Q: The target is a pyrrolo-quinoline quinone repeat domain-containing protein from Chloroflexota.

Target sequence: MSGSVYIGSEDFTLRAFDSATGTPLWSYLTGGQVLGGPTATSSAVYFGSNDNNVYALDASTGANLWTVDRQRKWDTFGPENKRDYCR

Starting nanobody, numbered sequentially: QVQLQESGGGLVQAGGSLRLSCAASEHIDSFLALGWFRQAPGKEREFVAAIINRNGRTYYADSVKGRFTISRDNAKRTQYLQMSSLKPEDTAVYYCAASRGSGAITSPEDYNYWGQGTQVTVSS

Structure prediction before any mutation:
């Protein structure tokens, strides 16, 4: 039961490696560069992509748990959406 | 209406080589990933190879690593699978695939576009 290391890449992927051996475990392709550091738990890894999504993946398999558009419809800054104080 | 069309399949003796081609109806540089999968009778479709368009990074199933090579030619709108040192276990229908969306590189469910398949049969 070794831990995992997660590396984001300018090639649009998040890649997982076994922390003890460096063995590649899985890769997940997004629609944009993955430049920020991921946050991981024992069961999941969370990261952002320049495709405007936040991803949660299963830590051991890389399967998608959920995806949300962190900016989703910024063109919807109309009055009813100002409550969202997003940058 | 993206269309993918495989060619190059056929019968070959063990130890032989084949080159599969997959022509696309659109420029292939608009896809995020290009891939090949295969399906033997009675089995699920399995990952063979993929290439990430942005930087050309390639991925291979362990069973074909060192024997198969994926490549692309954007000017010809074509991706290729060069198969060498073929074994009877490589007998399958081979499908080319492409994705414009996010997903696990080895998961067929995450590819949006598929060809109709080409049969590769490796005799012993």
């Amino acid at each position: 039961m070794s831990g995992s290391v997660y590396i984001g890449s300018e090639d649009f992927t998040l890649r997982a490696f076994d922390s003890a051996t460096g063995t590649p475990l899985w890769s997940y392709l997004t629609g944009g560069q993955v430049l920020g550091g991921p946050t991981a738990t024992s069961s999941a890894v969370y990261f952002g992509s320049n495709d405007n999504n936040v991803y949660a993946l299963d830590a051991s398999t890389g399967a998608n748990l959920w995806t949300v558009d962190r900016q989703r419809k910024w063109d919807t800054f109309g009055p009813e959406n100002k409550r969202d104080y997003c940058r | 209406q993206v269309q993918l069309q495989e060619s190059g399949g056929g019968l070959v003796q063990a130890g032989g080589s084949l080159r599969l081609s997959c022509a696309a109806s659109e420029h292939i540089d608009s896809f995020l990933a290009l891939g090949w999968f295969r399906q033997a009778p009675g089995k699920e479709r399995e990952f063979v190879a993929a290439i990430i368009n942005r930087n050309g990074r390639t991925y291979y199933a362990d069973s074909v690593k060192g024997r198969f090579t994926i490549s692309r030619d954007n000017a010809k709108r074509t991706q290729y699978l060069q198969m060498s040192s073929l074994k009877p276990e490589d007998t399958a229908v081979y499908y080319c695939a492409a994705s414009r969306g996010s997903g696990a590189i080895t998961s067929p469910e995450d590819y949006n576009y598929w060809g109709q398949g080409t049969q590769v049969t490796v005799s012993s």

A: Every structure and binding outcome here is computed, not measured.

Q: The first trial changes the nanobody by I52H/Y59N/G101Y/G103I. I52 and Y59 rest on target L29 and S27, G101 grazes L29, and G103 hydrogen-bonds to it backbone to backbone. What happens?

A: Predicted affinity decreases, and no reliable pose emerges. A branched side chain at 103 may obstruct the backbone pairing, but any of the substitutions could be responsible.

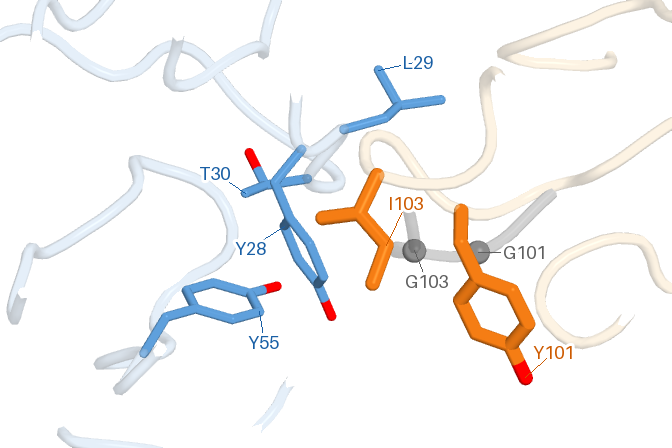
G101Y/G103I overlaid on the earlier pose near target Y28, L29 and T30, with old side chains gray, new ones orange and target residues blue. These views use one predicted model apiece and draw its polar contacts as dashes; the text goes by what most predictions agree on, which may be fewer bonds.

Q: What about A33N/G101D/S102K? A33 and G101 only brush target L29, while S102 lies against T30 and Y55.

A: This variant is predicted to bind worse, with no dependable placement. Larger polar groups may fit poorly around the hydrophobic L29.

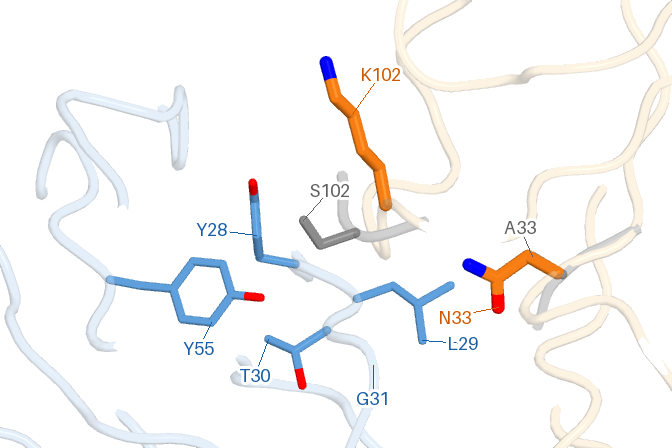
S102K/A33N overlaid on the earlier pose near target L29, T30 and Y55.

Q: Next is S99M/S102P/Y111W. Of these, only S102 has steady contacts, with target T30 and Y55.

A: Predicted affinity increases, making this the best design so far. M99 reaches target L29, P102 adds Y28, and W111 makes no lasting contact. Binder L32 gains target G31, while binder R54 loses its hydrogen bond to the E10 backbone. Added nonpolar packing and a proline-stiffened CDR3 loop plausibly help.

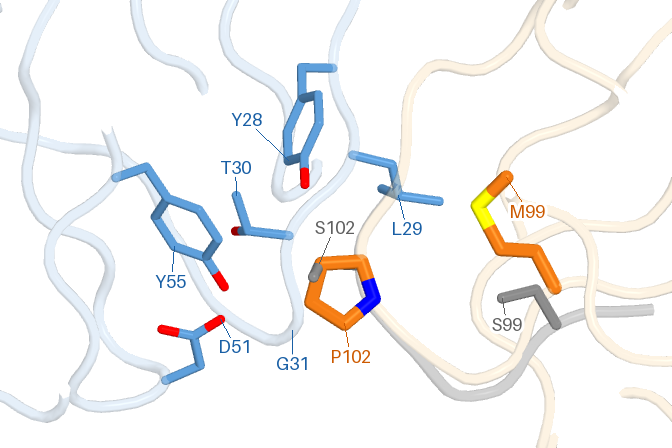
S102P/S99M beside target Y28, L29, T30 and Y55.

Q: On that design, how does I28L/N55A/A104I fare? I28 has no steady contact, N55 leans on target D11, and A104 skims S27, Y28 and G62.

A: It is predicted to bind better and becomes the best design so far. L28 stays uninvolved, A55 still meets target D11, and I104 packs against Y28 and G62. Isoleucine may fill space that alanine leaves empty, though its contribution is not isolated.

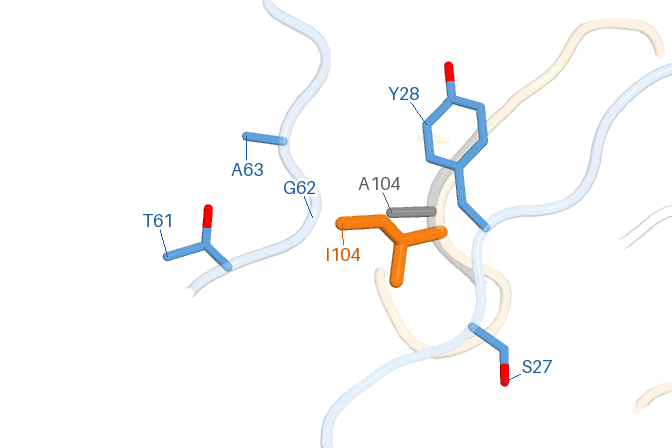
A104I beside target S27, Y28 and G62.

Q: And S30R/N53T/A55S/M99L? Binder S30 and N53 lack steady contacts, A55 touches target D11, and M99 touches L29.

A: Predicted affinity decreases. S55 and L99 keep the same partners, and R30 and T53 find none, so the contacts do not explain the decline.

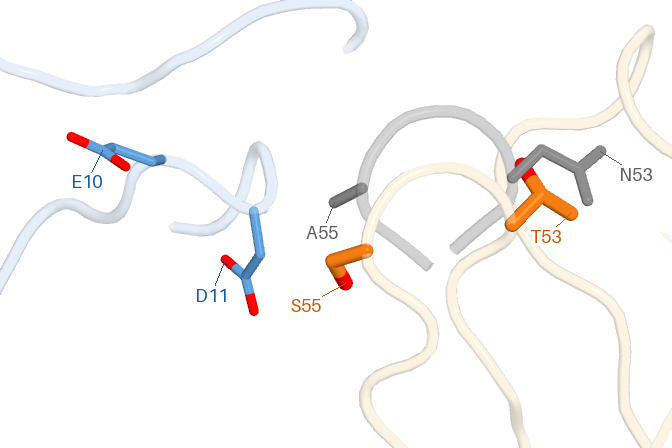
A55S/N53T near target E10 and D11.

Q: Consider L32D/Y59R/G103R/I105Q. L32 meets target G31, and Y59 now hydrogen-bonds to D11. G103 and I105 pair with the backbones of L29 and S27, and I105 also packs against L29.

A: The design is predicted to bind far worse and has no credible pose. Charged and polar groups probably suit this closely packed patch poorly.

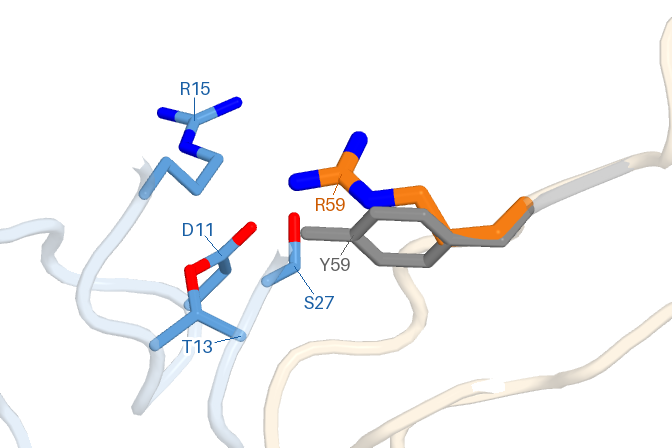
Y59R overlaid on the earlier pose near target D11, T13, R15 and S27.

Q: What follows from L32M/I52V/R54K? L32 contacts target G31, I52 touches D11 and L29, and R54 lies on F12.

A: Predicted affinity decreases. M32 shifts to target L29 and T30, V52 keeps only L29, and K54 stays on F12. Binder P102 also loses T30. Even conservative substitutions seem able to loosen the fit.

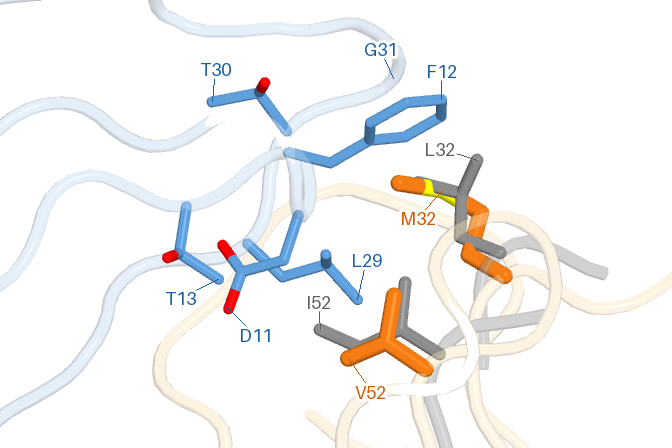
L32M/I52V beside target D11, L29, T30 and G31.

Q: Now take L32V/Y59A/M99F. The old residues contact target G31, D11 and L29, respectively.

A: There is a large decrease in predicted affinity, and the pose becomes uncertain. Alanine cannot make tyrosine's hydrogen bond to target D11, and rigid phenylalanine may fit less easily than flexible methionine.

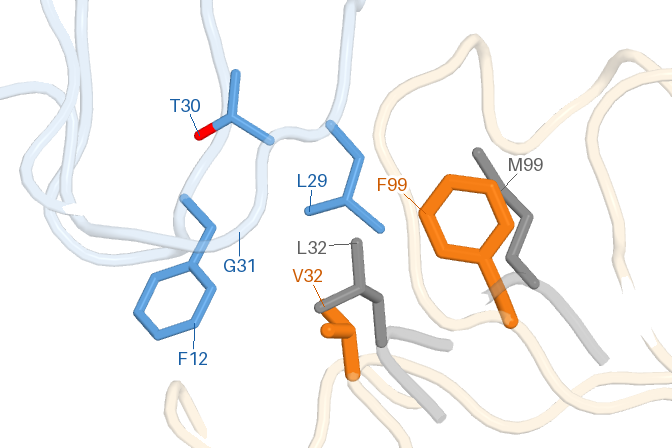
L32V/M99F near target L29, T30 and G31.

Q: How about I52L/R54D/G103E? I52 sits against target D11 and L29, R54 against F12, and G103 bonds to the L29 backbone.

A: It is predicted to bind much worse, without a trustworthy pose. D54 could be repelled by the acidic target D11 nearby, and E103 may crowd the backbone pairing.

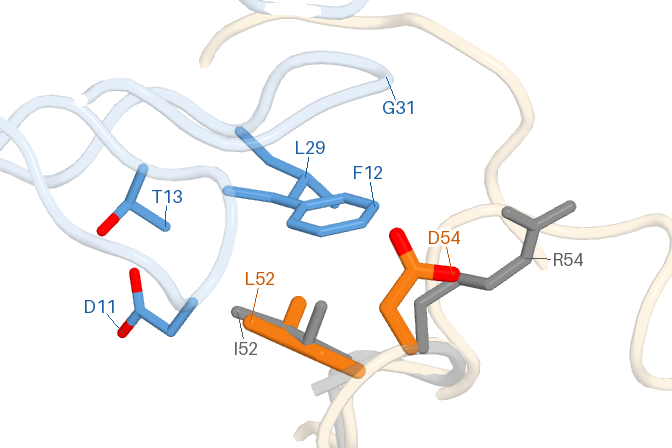
I52L/R54D overlaid on the earlier pose near target D11, F12 and L29.

Q: What does S30R/I104T/T106G do? Binder S30 and T106 have no regular partners, while I104 packs against target Y28 and G62.

A: Predicted affinity is essentially unchanged, and the substitutions are not kept. T104 trades the packing for a hydrogen bond to the target G62 backbone, perhaps an even exchange. R30 and G106 make no steady contact.

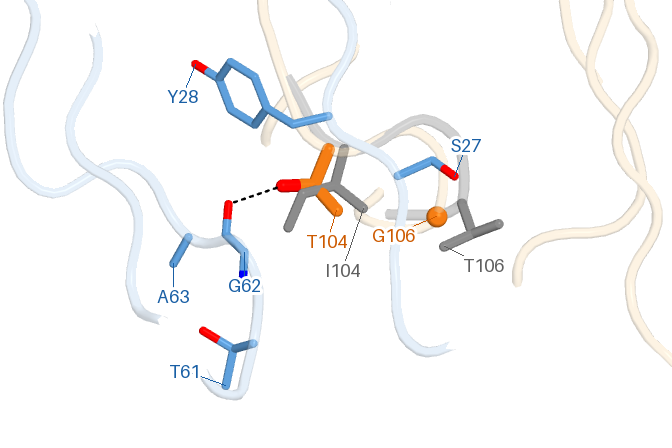
I104T/T106G near target Y28 and G62.

Q: Then comes R57Q/Y59F/G103T. R57 forms a salt bridge with target D11, close to the like-charged R15. Y59 hydrogen-bonds to D11, and G103 to the L29 backbone.

A: Predicted affinity decreases sharply, and no convincing pose remains. Both the charge and the hydroxyl that engage target D11 are gone, which may outweigh any relief from R15 repulsion. T103 could also interfere.

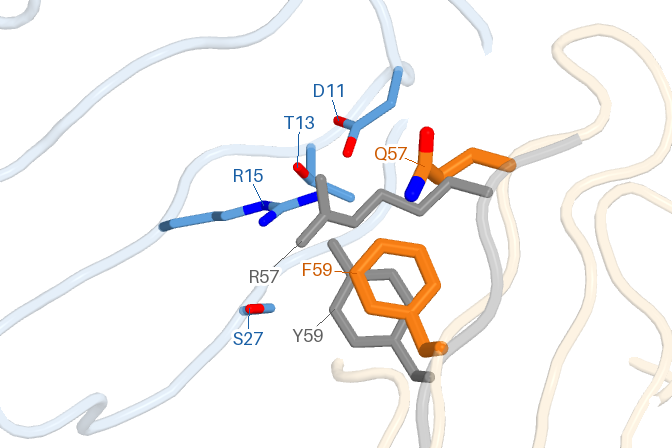
Y59F/R57Q near target D11, T13, R15 and S27.

Q: What of A55W/P102R/G103V/I104L? A55 touches target D11, and the CDR3 residues cover Y28, L29, T30, Y55 and G62.

A: The variant is predicted to bind far worse and cannot be placed reliably. Added bulk at 55, 102 and 103 may hold the surfaces apart.

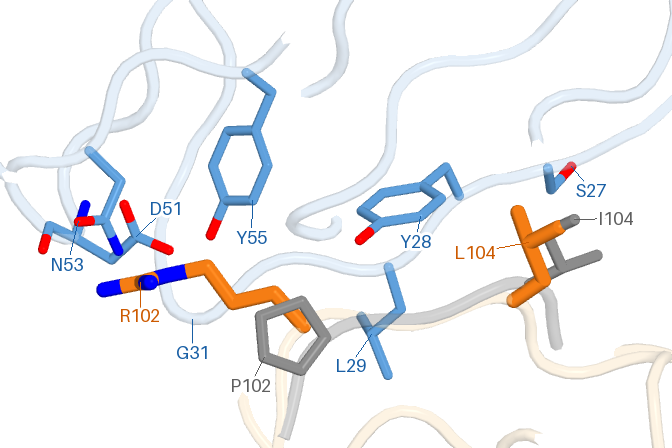
P102R/I104L overlaid on the earlier pose near target Y28, L29 and Y55.

Q: And R54L/M99Q/G103V? R54 rests on target F12, while M99 and G103 both engage L29.

A: A steep decrease in affinity is predicted, with no settled pose. Glutamine is a more polar neighbour for target L29. Every variant so far that replaces binder G103 loses its pose, suggesting little room there.

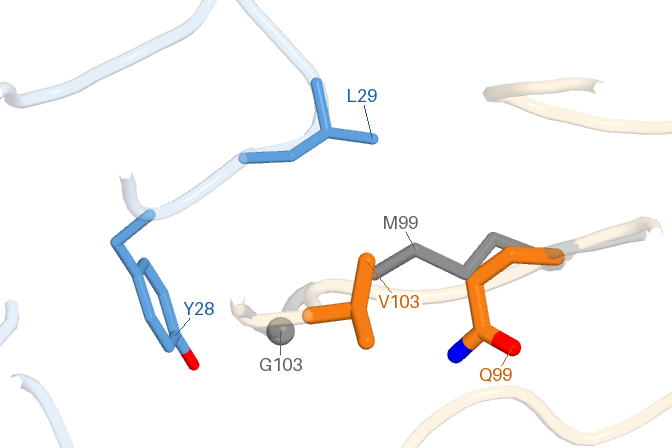
G103V/M99Q near target Y28 and L29.

Q: How does S30R/A33G/G101R/T106G turn out? A33 grazes target L29, and the others have no steady contact.

A: Predicted affinity increases, and this becomes the best design so far. G33 still only brushes target L29 and the rest gain no partners, so the contacts offer no explanation. S30R/T106G brought no net gain alongside I104T, which tentatively points to A33G or G101R, perhaps through loop shape.

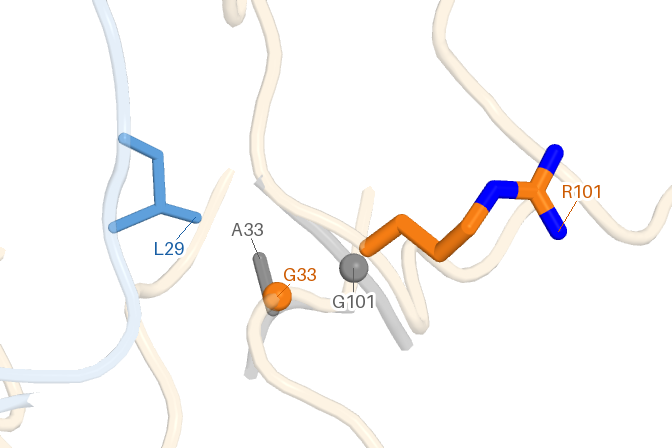
A33G/G101R near target L29.

Q: From there, what about I52R/P102F/G103R? I52 contacts target D11 and L29, P102 touches Y28, T30 and Y55, and G103 pairs with L29.

A: This is predicted to bind much worse, and the pose is unresolved. Long, charged arginines probably fit badly beside target L29.

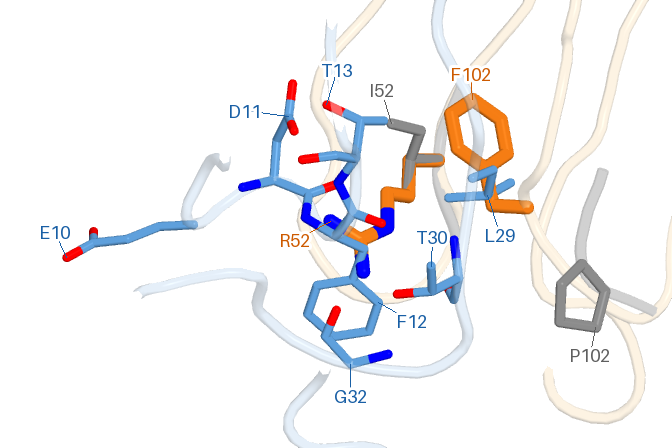
P102F/I52R overlaid on the earlier pose near target D11, L29 and T30.

Q: Consider R54K/R57Y/P102F. R54 lies on target F12, R57 makes the D11 salt bridge, and P102 meets Y28, T30 and Y55.

A: Predicted affinity decreases greatly, although a pose survives. K54 leaves target F12, Y57 packs against E10 and D11 without a salt bridge, and F102 adds G31. Binder N53 gains target F12 and a hydrogen bond to the D11 backbone, and binder Y59 reaches R15. However, binder L32 loses target L29 and G31, and binder A55 loses D11. The new contacts apparently cannot replace the lost charge pairing and packing.

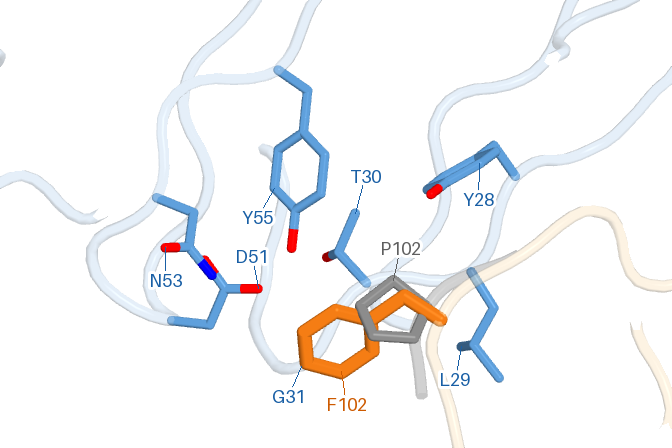
P102F beside target Y28, T30, G31 and Y55.

Q: What happens with L32F/P102I/G103Y? L32 touches target L29 and G31, P102 touches Y28, T30 and Y55, and G103 bonds to the L29 backbone.

A: It is predicted to bind far worse, with no reliable pose. These larger side chains may overfill the space along target Y28 to G31.

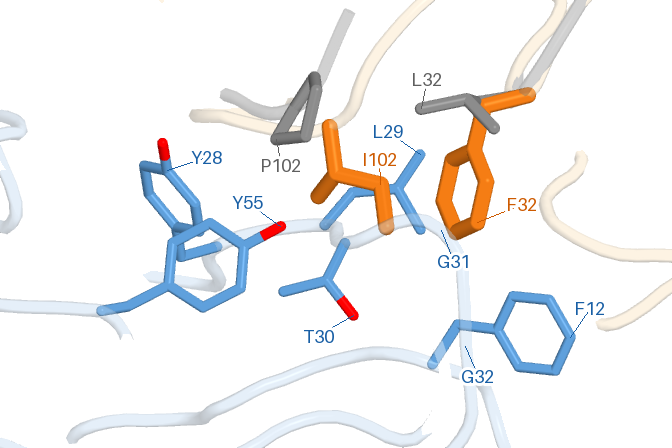
P102I/L32F overlaid on the earlier pose near target Y28, L29, T30 and G31.

Q: And L32Y/P102T/I104E/I105V? L32 meets target L29 and G31, P102 and I104 share Y28, and I105 packs against L29 while pairing with the S27 backbone.

A: Predicted affinity decreases steeply, and no firm pose is found despite binder G103 being intact. Losing proline's rigidity, placing a charge by target Y28 and reshaping the packing around L29 could each contribute.

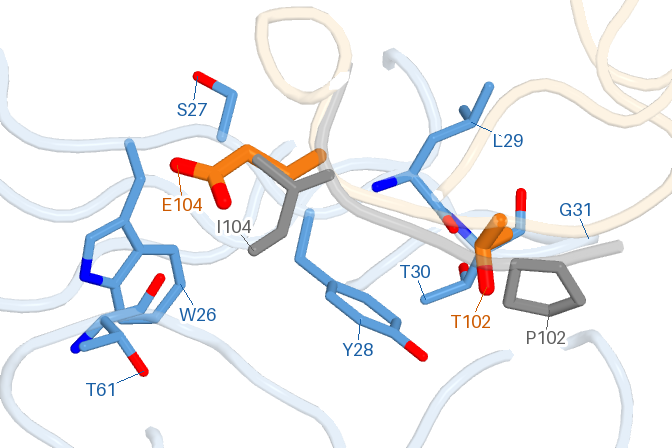
I104E/P102T overlaid on the earlier pose near target S27, Y28, L29 and T30.

Q: Which design is best overall?

A: The one that combines S99M/S102P/Y111W, I28L/N55A/A104I and S30R/A33G/G101R/T106G. It is predicted to bind far better than the start, though its modelled interface is only moderately certain.

Final sequence: QVQLQESGGGLVQAGGSLRLSCAASEHLDRFLGLGWFRQAPGKEREFVAAIINRAGRTYYADSVKGRFTISRDNAKRTQYLQMSSLKPEDTAVYYCAAMRRPGIIGSPEDWNYWGQGTQVTVSS

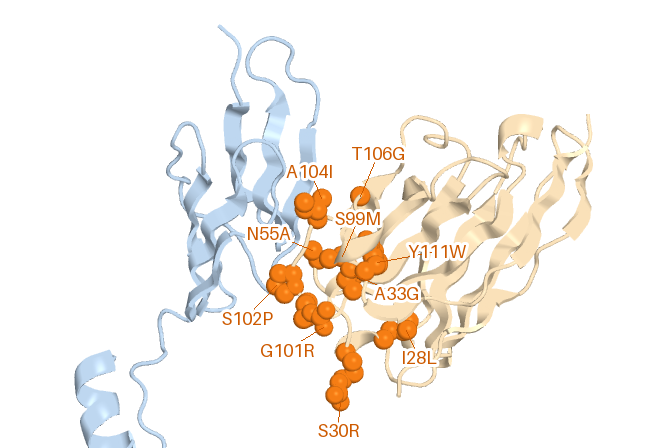
The final complex, with the target pale blue, the binder pale orange and side chains that differ from the start as orange spheres.

Q: What does this target want from a binder?

A: The predictions favor backbone pairing with target S27 and L29, supplied by binder I105 and G103. Target L29 is best surrounded by medium-sized nonpolar side chains, here L32, I52, M99 and I105. Binder P102 suits target Y28, T30 and Y55, while position 104 takes isoleucine for packing or, apparently, threonine for a hydrogen bond to target G62.

In CDR2, the predictions favor a positive R57 against target D11, the Y59 hydroxyl for D11 and T13, and R54 lying on F12.

They disfavor any of the side chains tried at binder 103, charged or aromatic replacements at 32 and 52, and removing the partners of target D11. Since the substitutions always come in groups, each of these preferences is an inference.